Researcher: A loop phenylalanine stands out at this site on a ChlI/MoxR AAA lid domain-containing protein, next to a helix with both greasy and charged side chains. The binder is a nanobody.

The target sequence is: MSLVSISVRSAQDAAEAYVLSRRKSPVLSTAMAIRAIRTLLPKCQSTDRELADMVASAAIHRGLSVSFDGADRGEVRVPHEL

The starting nanobody is: EVQLVESGGGVVQPGGSLRLSCAASGFTRPPRSMYWYRQAAGIERELIASIYRDGSTDYVDSVKGRFTISRDNSENTMYLQMNSLRAEDTGLYYCAALGAAALRRRGGIYRPYWGQGTLVTVSS

With each chain numbered sequentially, not by an antibody scheme, how do they meet?

Modeller: Every structure and binding outcome here is a computer prediction, not a measurement. Binder R32, L98 and Y110 surround that phenylalanine, target F68, while binder Y35, L98, P112 and W114 lie against I60 on the target helix. In CDR3, G108 and Y110 form backbone hydrogen bonds with target F68 and V66. Each step is compared with the reference, the best design so far.

Researcher: What does R104S in CDR3 do?

Modeller: It is predicted to be tolerated, with no gain. Neither the long, charged arginine nor the small serine keeps a steady hold on the target, so the starting design remains the reference.

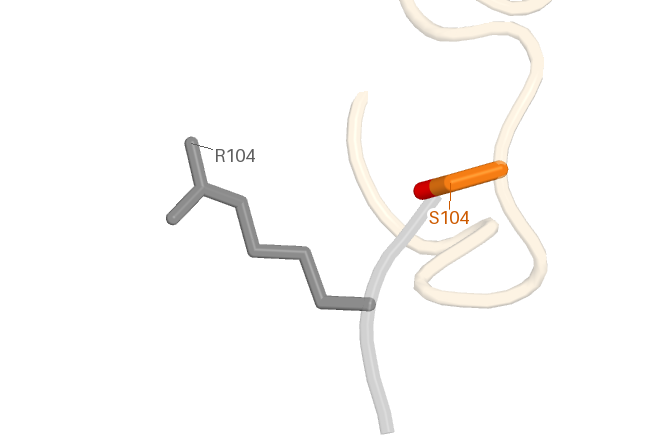
R104S, with the old side chain gray and the new one orange; target residues, blue in close-ups, are too distant to appear here. Dashes in these pictures mark polar contacts in a single prediction; the text goes by what most predictions agree on, which may be fewer bonds.

Researcher: How about R32Y in CDR1 together with R106N in CDR3?

Modeller: The pair is predicted to strengthen binding. Binder R32 rests on target F68; tyrosine keeps that contact, reaches target A56 and hydrogen-bonds to target D53. A ring tipped with a hydroxyl plausibly suits this mixed patch. Binder R106 only grazes target D69, and N106 has no lasting partner. The pose also shifts, bringing binder Y35 onto target S57 and binder L98 onto target A56 and V66. The credit cannot be divided here, and both mutations enter the reference.

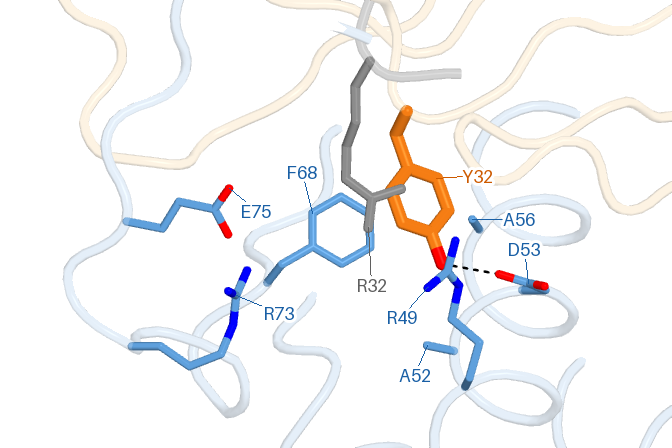
R32Y, shown with target residues including D53, A56 and F68.

Researcher: And L98I, in CDR3?

Modeller: That is predicted to be severely damaging. Leucine sits among target A56, I60, V66 and F68, bridging helix and loop, whereas isoleucine leaves no reliable bound arrangement. The two are the same size, so branching next to the backbone may be what fits poorly. L98 stays.

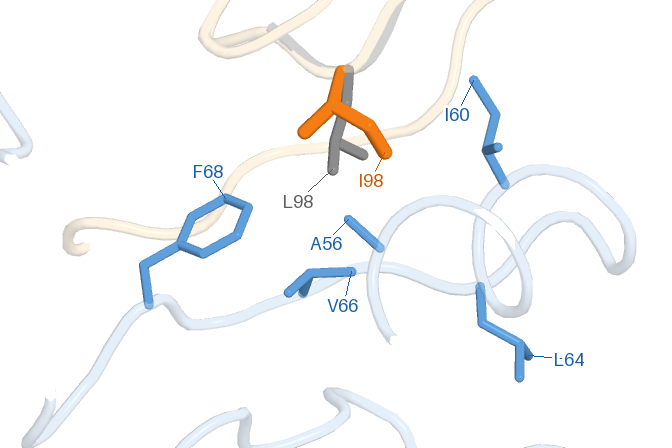
L98I among target A56, I60, L64, V66 and F68.

Researcher: What comes of R29S in CDR1?

Modeller: Predicted binding is essentially unchanged. Arginine has no stable contact. With serine the pose moves, S29 meets target P79 and binder Y110 meets target V78, but these additions bring no evident advantage. The reference keeps R29.

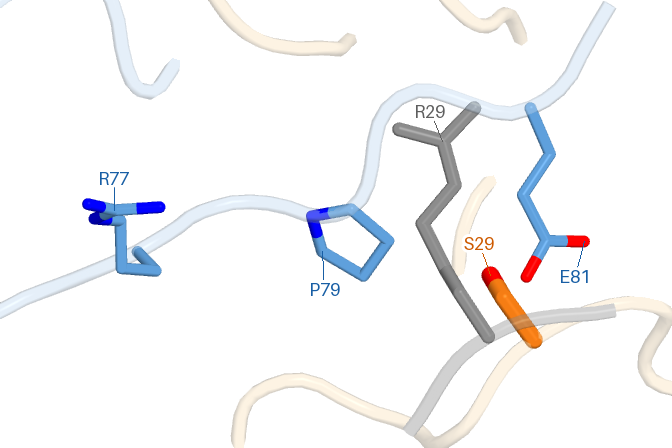
R29S beside target R77, P79 and E81.

Researcher: What happens with L98V?

Modeller: This variant is expected to be a far weaker binder. Leucine's contacts with target A56, I60, V66 and F68 give way to a complex that cannot be placed with confidence. Valine is shorter and, like isoleucine, branches at its first side-chain carbon. Together the two results suggest that leucine's shape matters beyond its hydrophobicity, and it is retained.

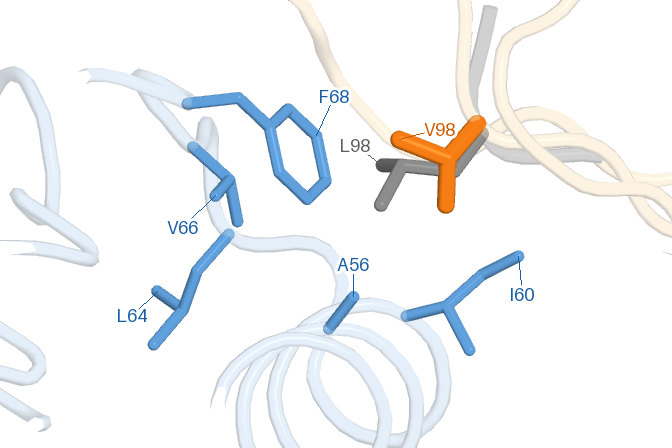
L98V with target A56, I60, L64, V66 and F68.

Researcher: And A96Y, at the base of CDR3?

Modeller: It is expected to hurt badly. Alanine just brushes target I60, and with tyrosine there is no trustworthy pose to inspect. A bulky ring may crowd the interface or disturb the base of the loop, though that is inference. A96 remains.

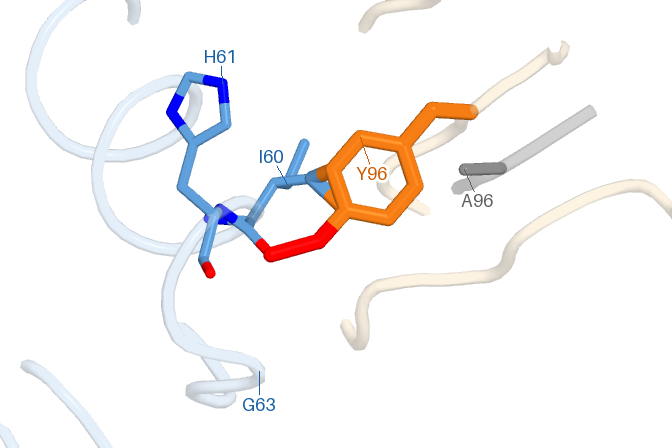
A96Y near target I60, H61 and G63.

Researcher: How does G108N, further along CDR3, fare?

Modeller: The nanobody is predicted to bind more tightly. In the current reference, glycine only skims target V66, S67 and F68. Asparagine restores the backbone hydrogen bond to target F68 seen in the starting design. Since that bond uses main-chain atoms, the benefit may come partly from replacing flexible glycine and steadying the loop. N108 joins the reference.

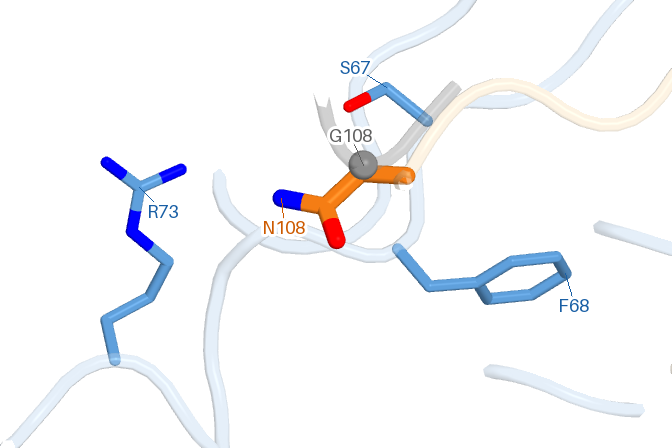
G108N alongside target S67, F68 and R73.

Researcher: What about A102S in the same loop?

Modeller: It is expected neither to help nor to hurt. Alanine makes no persistent contact, and serine's added hydroxyl finds no target partner either. The mutation is not carried forward.

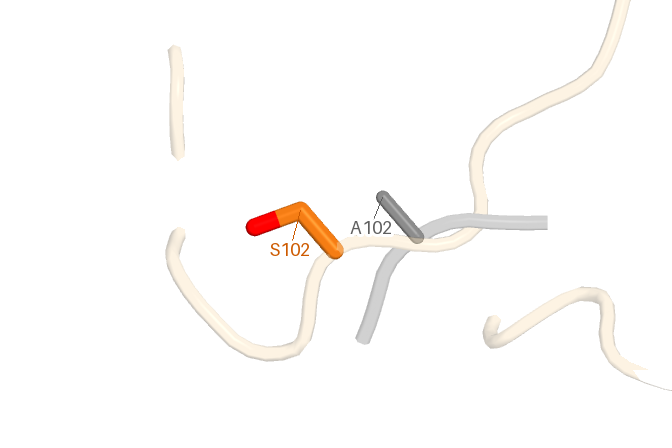
A102S, with no target residue near enough to draw.

Researcher: Suppose D58Y in CDR2 is combined with N108T.

Modeller: That combination is predicted to weaken binding. Binder position 58 has no steady contact as either residue, and threonine at 108 preserves the backbone bond to target F68. The pose shifts, but the contacts do not explain the loss, and neither mutation can be blamed alone. The reference keeps D58 and N108.

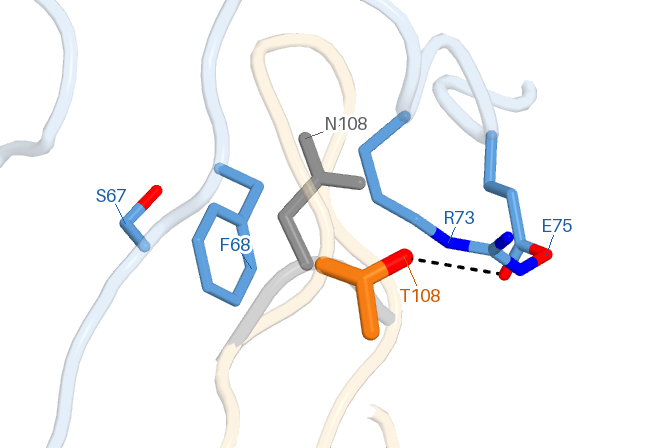
N108T with target S67, F68, R73 and E75.

Researcher: What does D54F do in CDR2?

Modeller: It is predicted to be advantageous. Aspartate lies against target R49 and forms a salt bridge with it. Phenylalanine gives up the charge pairing but still leans on that arginine, and binder S56 gains a hydrogen bond to target D53. One reading is that removing a negative charge near the acidic D53 outweighs the lost salt bridge. The reference now carries F54.

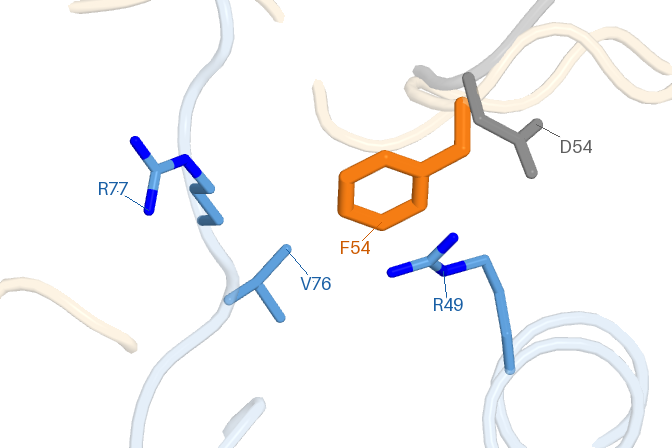
D54F next to target R49, V76 and R77.

Researcher: And F54D along with N106P?

Modeller: This design is predicted to bind more weakly. Aspartate recovers the salt bridge to target R49, while the bond from binder S56 to target D53 disappears. Neither asparagine nor proline at 106 engages the target. The result mirrors the previous step, although proline could have its own effect on the loop. Neither mutation is kept.

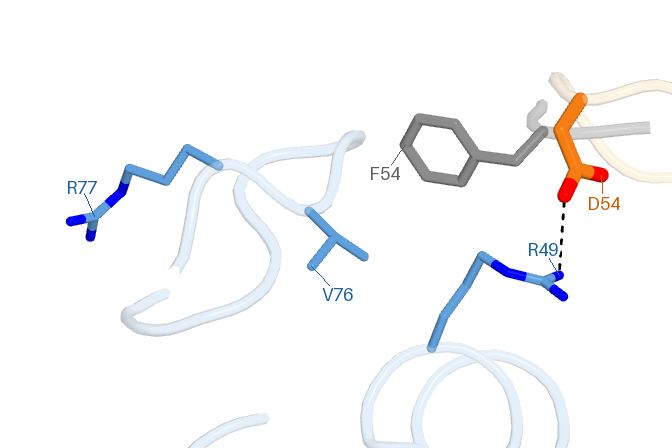
F54D next to target R49, V76 and R77.

Researcher: How does F54Q compare?

Modeller: Glutamine is predicted to be tolerated, about level with phenylalanine. It too rests against target R49, and it hydrogen-bonds directly to target D53. Binder Y52 gains a bond to the backbone of D53 as binder S56 loses its bond to that residue. So a ring seems unnecessary, and what these two side chains share may be more important: neither is negatively charged. F54 stays in the reference.

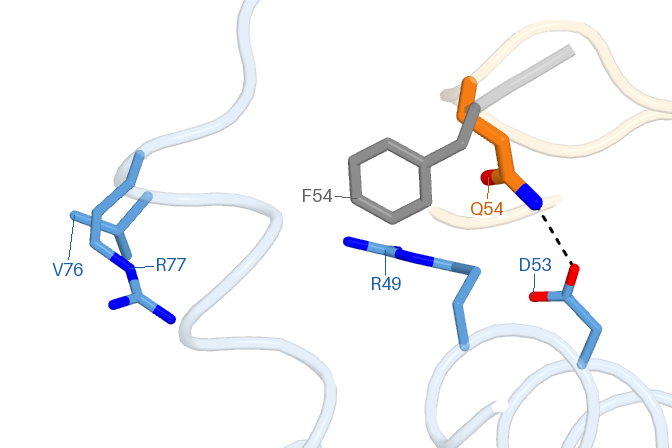
F54Q with target R49, D53, V76 and R77.

Researcher: What is the effect of P30L in CDR1?

Modeller: No real change in binding is expected. Neither proline nor leucine settles against the target, and proline's rigidity appears dispensable here. The reference is unaltered.

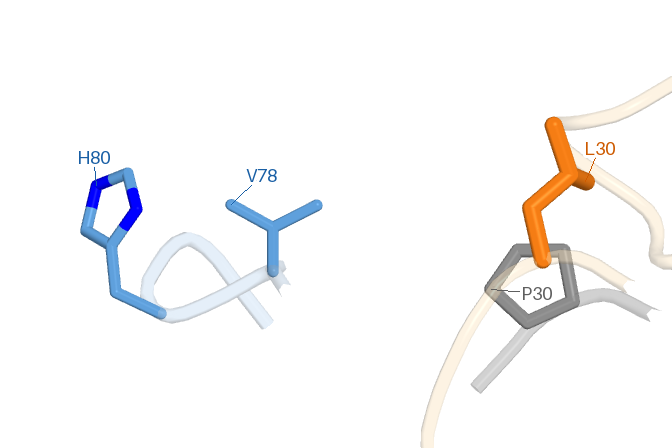
P30L near target V78 and H80.

Researcher: And Y110F in CDR3?

Modeller: Losing the hydroxyl is predicted to be tolerated, without benefit. Both residues make the backbone hydrogen bond to target V66 and set their ring against target F68, and neither interaction needs the hydroxyl. Y110 is retained.

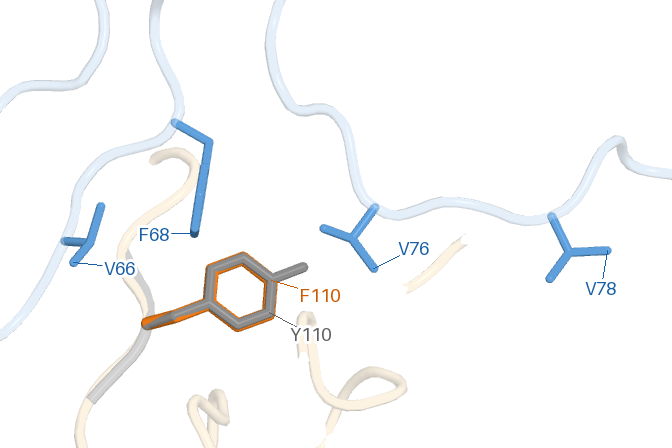
Y110F among target V66, F68, V76 and V78.

Researcher: What about P112R, near the end of CDR3?

Modeller: It is predicted to weaken binding sharply. Proline nestles against target I60, G63 and L64, where the helix turns into a loop. Arginine still touches I60 and hydrogen-bonds to the backbone of target I60 and H61, but the pose shifts. Binder Y32 loses target A56, binder Y37 loses its bond to target H61, and binder N108 no longer presses on target F68. The long side chain seems to gain local bonds at the expense of the wider fit, so P112 stays.

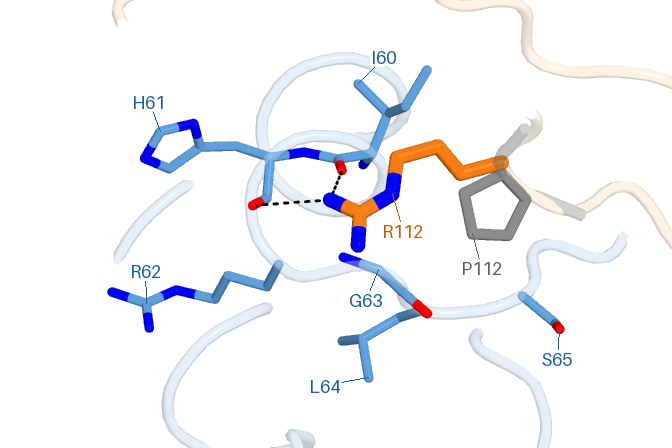
P112R beside the target stretch from I60 to S65.

Researcher: What follows from R53Q in CDR2 with A101P in CDR3?

Modeller: Together they are predicted to leave binding about the same. Neither position holds the target before or after. Binder N108 loses its packing against target F68, apparently at little cost. The pair is not adopted.

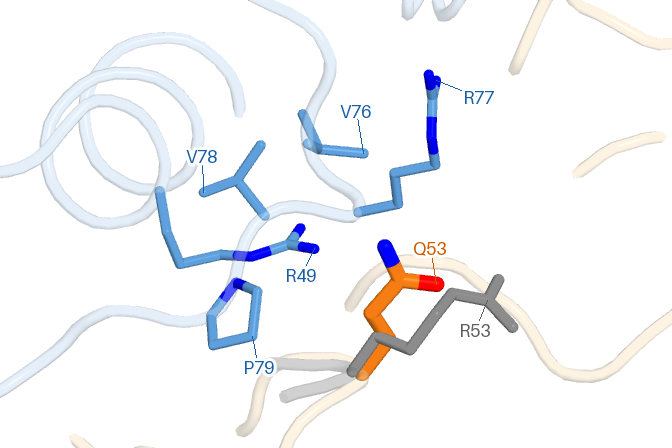
R53Q with target residues including R49, V76 and R77.

Researcher: And Y32R with F54D?

Modeller: The result is expected to be a much weaker binder. Arginine stays on target F68 and forms salt bridges with target D72 and E75, but gives up tyrosine's contacts with target D53 and A56. Aspartate pairs with target R49 again. As the pose moves, binder Y37 and W114 settle on target I60, while binder Y35, Y37 and S56 lose their links to target S57, H61 and D53, respectively. The drop is larger than position 54 alone would suggest, which points to a role for Y32 without isolating it. Both reversions are discarded.

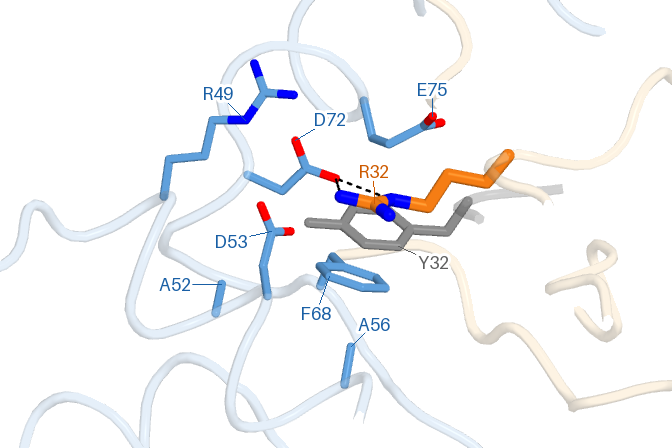
Y32R with target residues including D53, A56, F68, D72 and E75.

Researcher: Which design comes out best overall?

Modeller: The one carrying R32Y, D54F, R106N and G108N. It is predicted to bind far more tightly than the start, with a confidently modelled interface.

Its sequence is: EVQLVESGGGVVQPGGSLRLSCAASGFTRPPYSMYWYRQAAGIERELIASIYRFGSTDYVDSVKGRFTISRDNSENTMYLQMNSLRAEDTGLYYCAALGAAALRRNGNIYRPYWGQGTLVTVSS

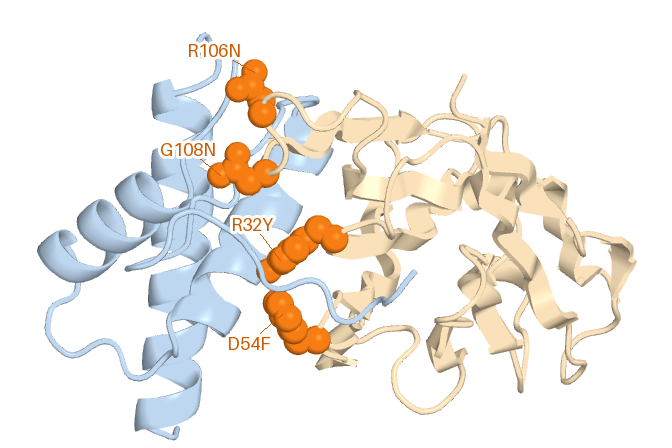
The final complex, with the target pale blue, the binder pale orange and side chains that differ from the start as orange spheres.

Researcher: So what does this target want from a binder?

Modeller: The predictions favor a closely fitted hydrophobic centre. Binder L98 covers target A56, I60 and V66, binder P112 fits against target I60, G63 and L64, and binder position 96 does better as small alanine than as tyrosine. Along the target loop, they favor backbone pairing from binder N108 to target F68 and from binder position 110 to target V66, with either tyrosine or phenylalanine at 110. N108 also hydrogen-bonds to target S67, and binder I109 lies on target V27 and S67.

On the helix, they favor uncharged side chains that pack and hydrogen-bond. Binder Y32 links target D53 and A56 with F68, binder Y35, Y37, Y52 and S56 cover target D53, S57, I60 and H61 between them, and phenylalanine or glutamine at binder position 54 meets target R49.

They disfavor isoleucine or valine at binder position 98, a bulky ring at 96, arginine at 112 and aspartate at 54. Substitutions away from the interface mostly change little, and an extra salt bridge or hydrogen bond is not expected to help if it unsettles the fit across helix and loop.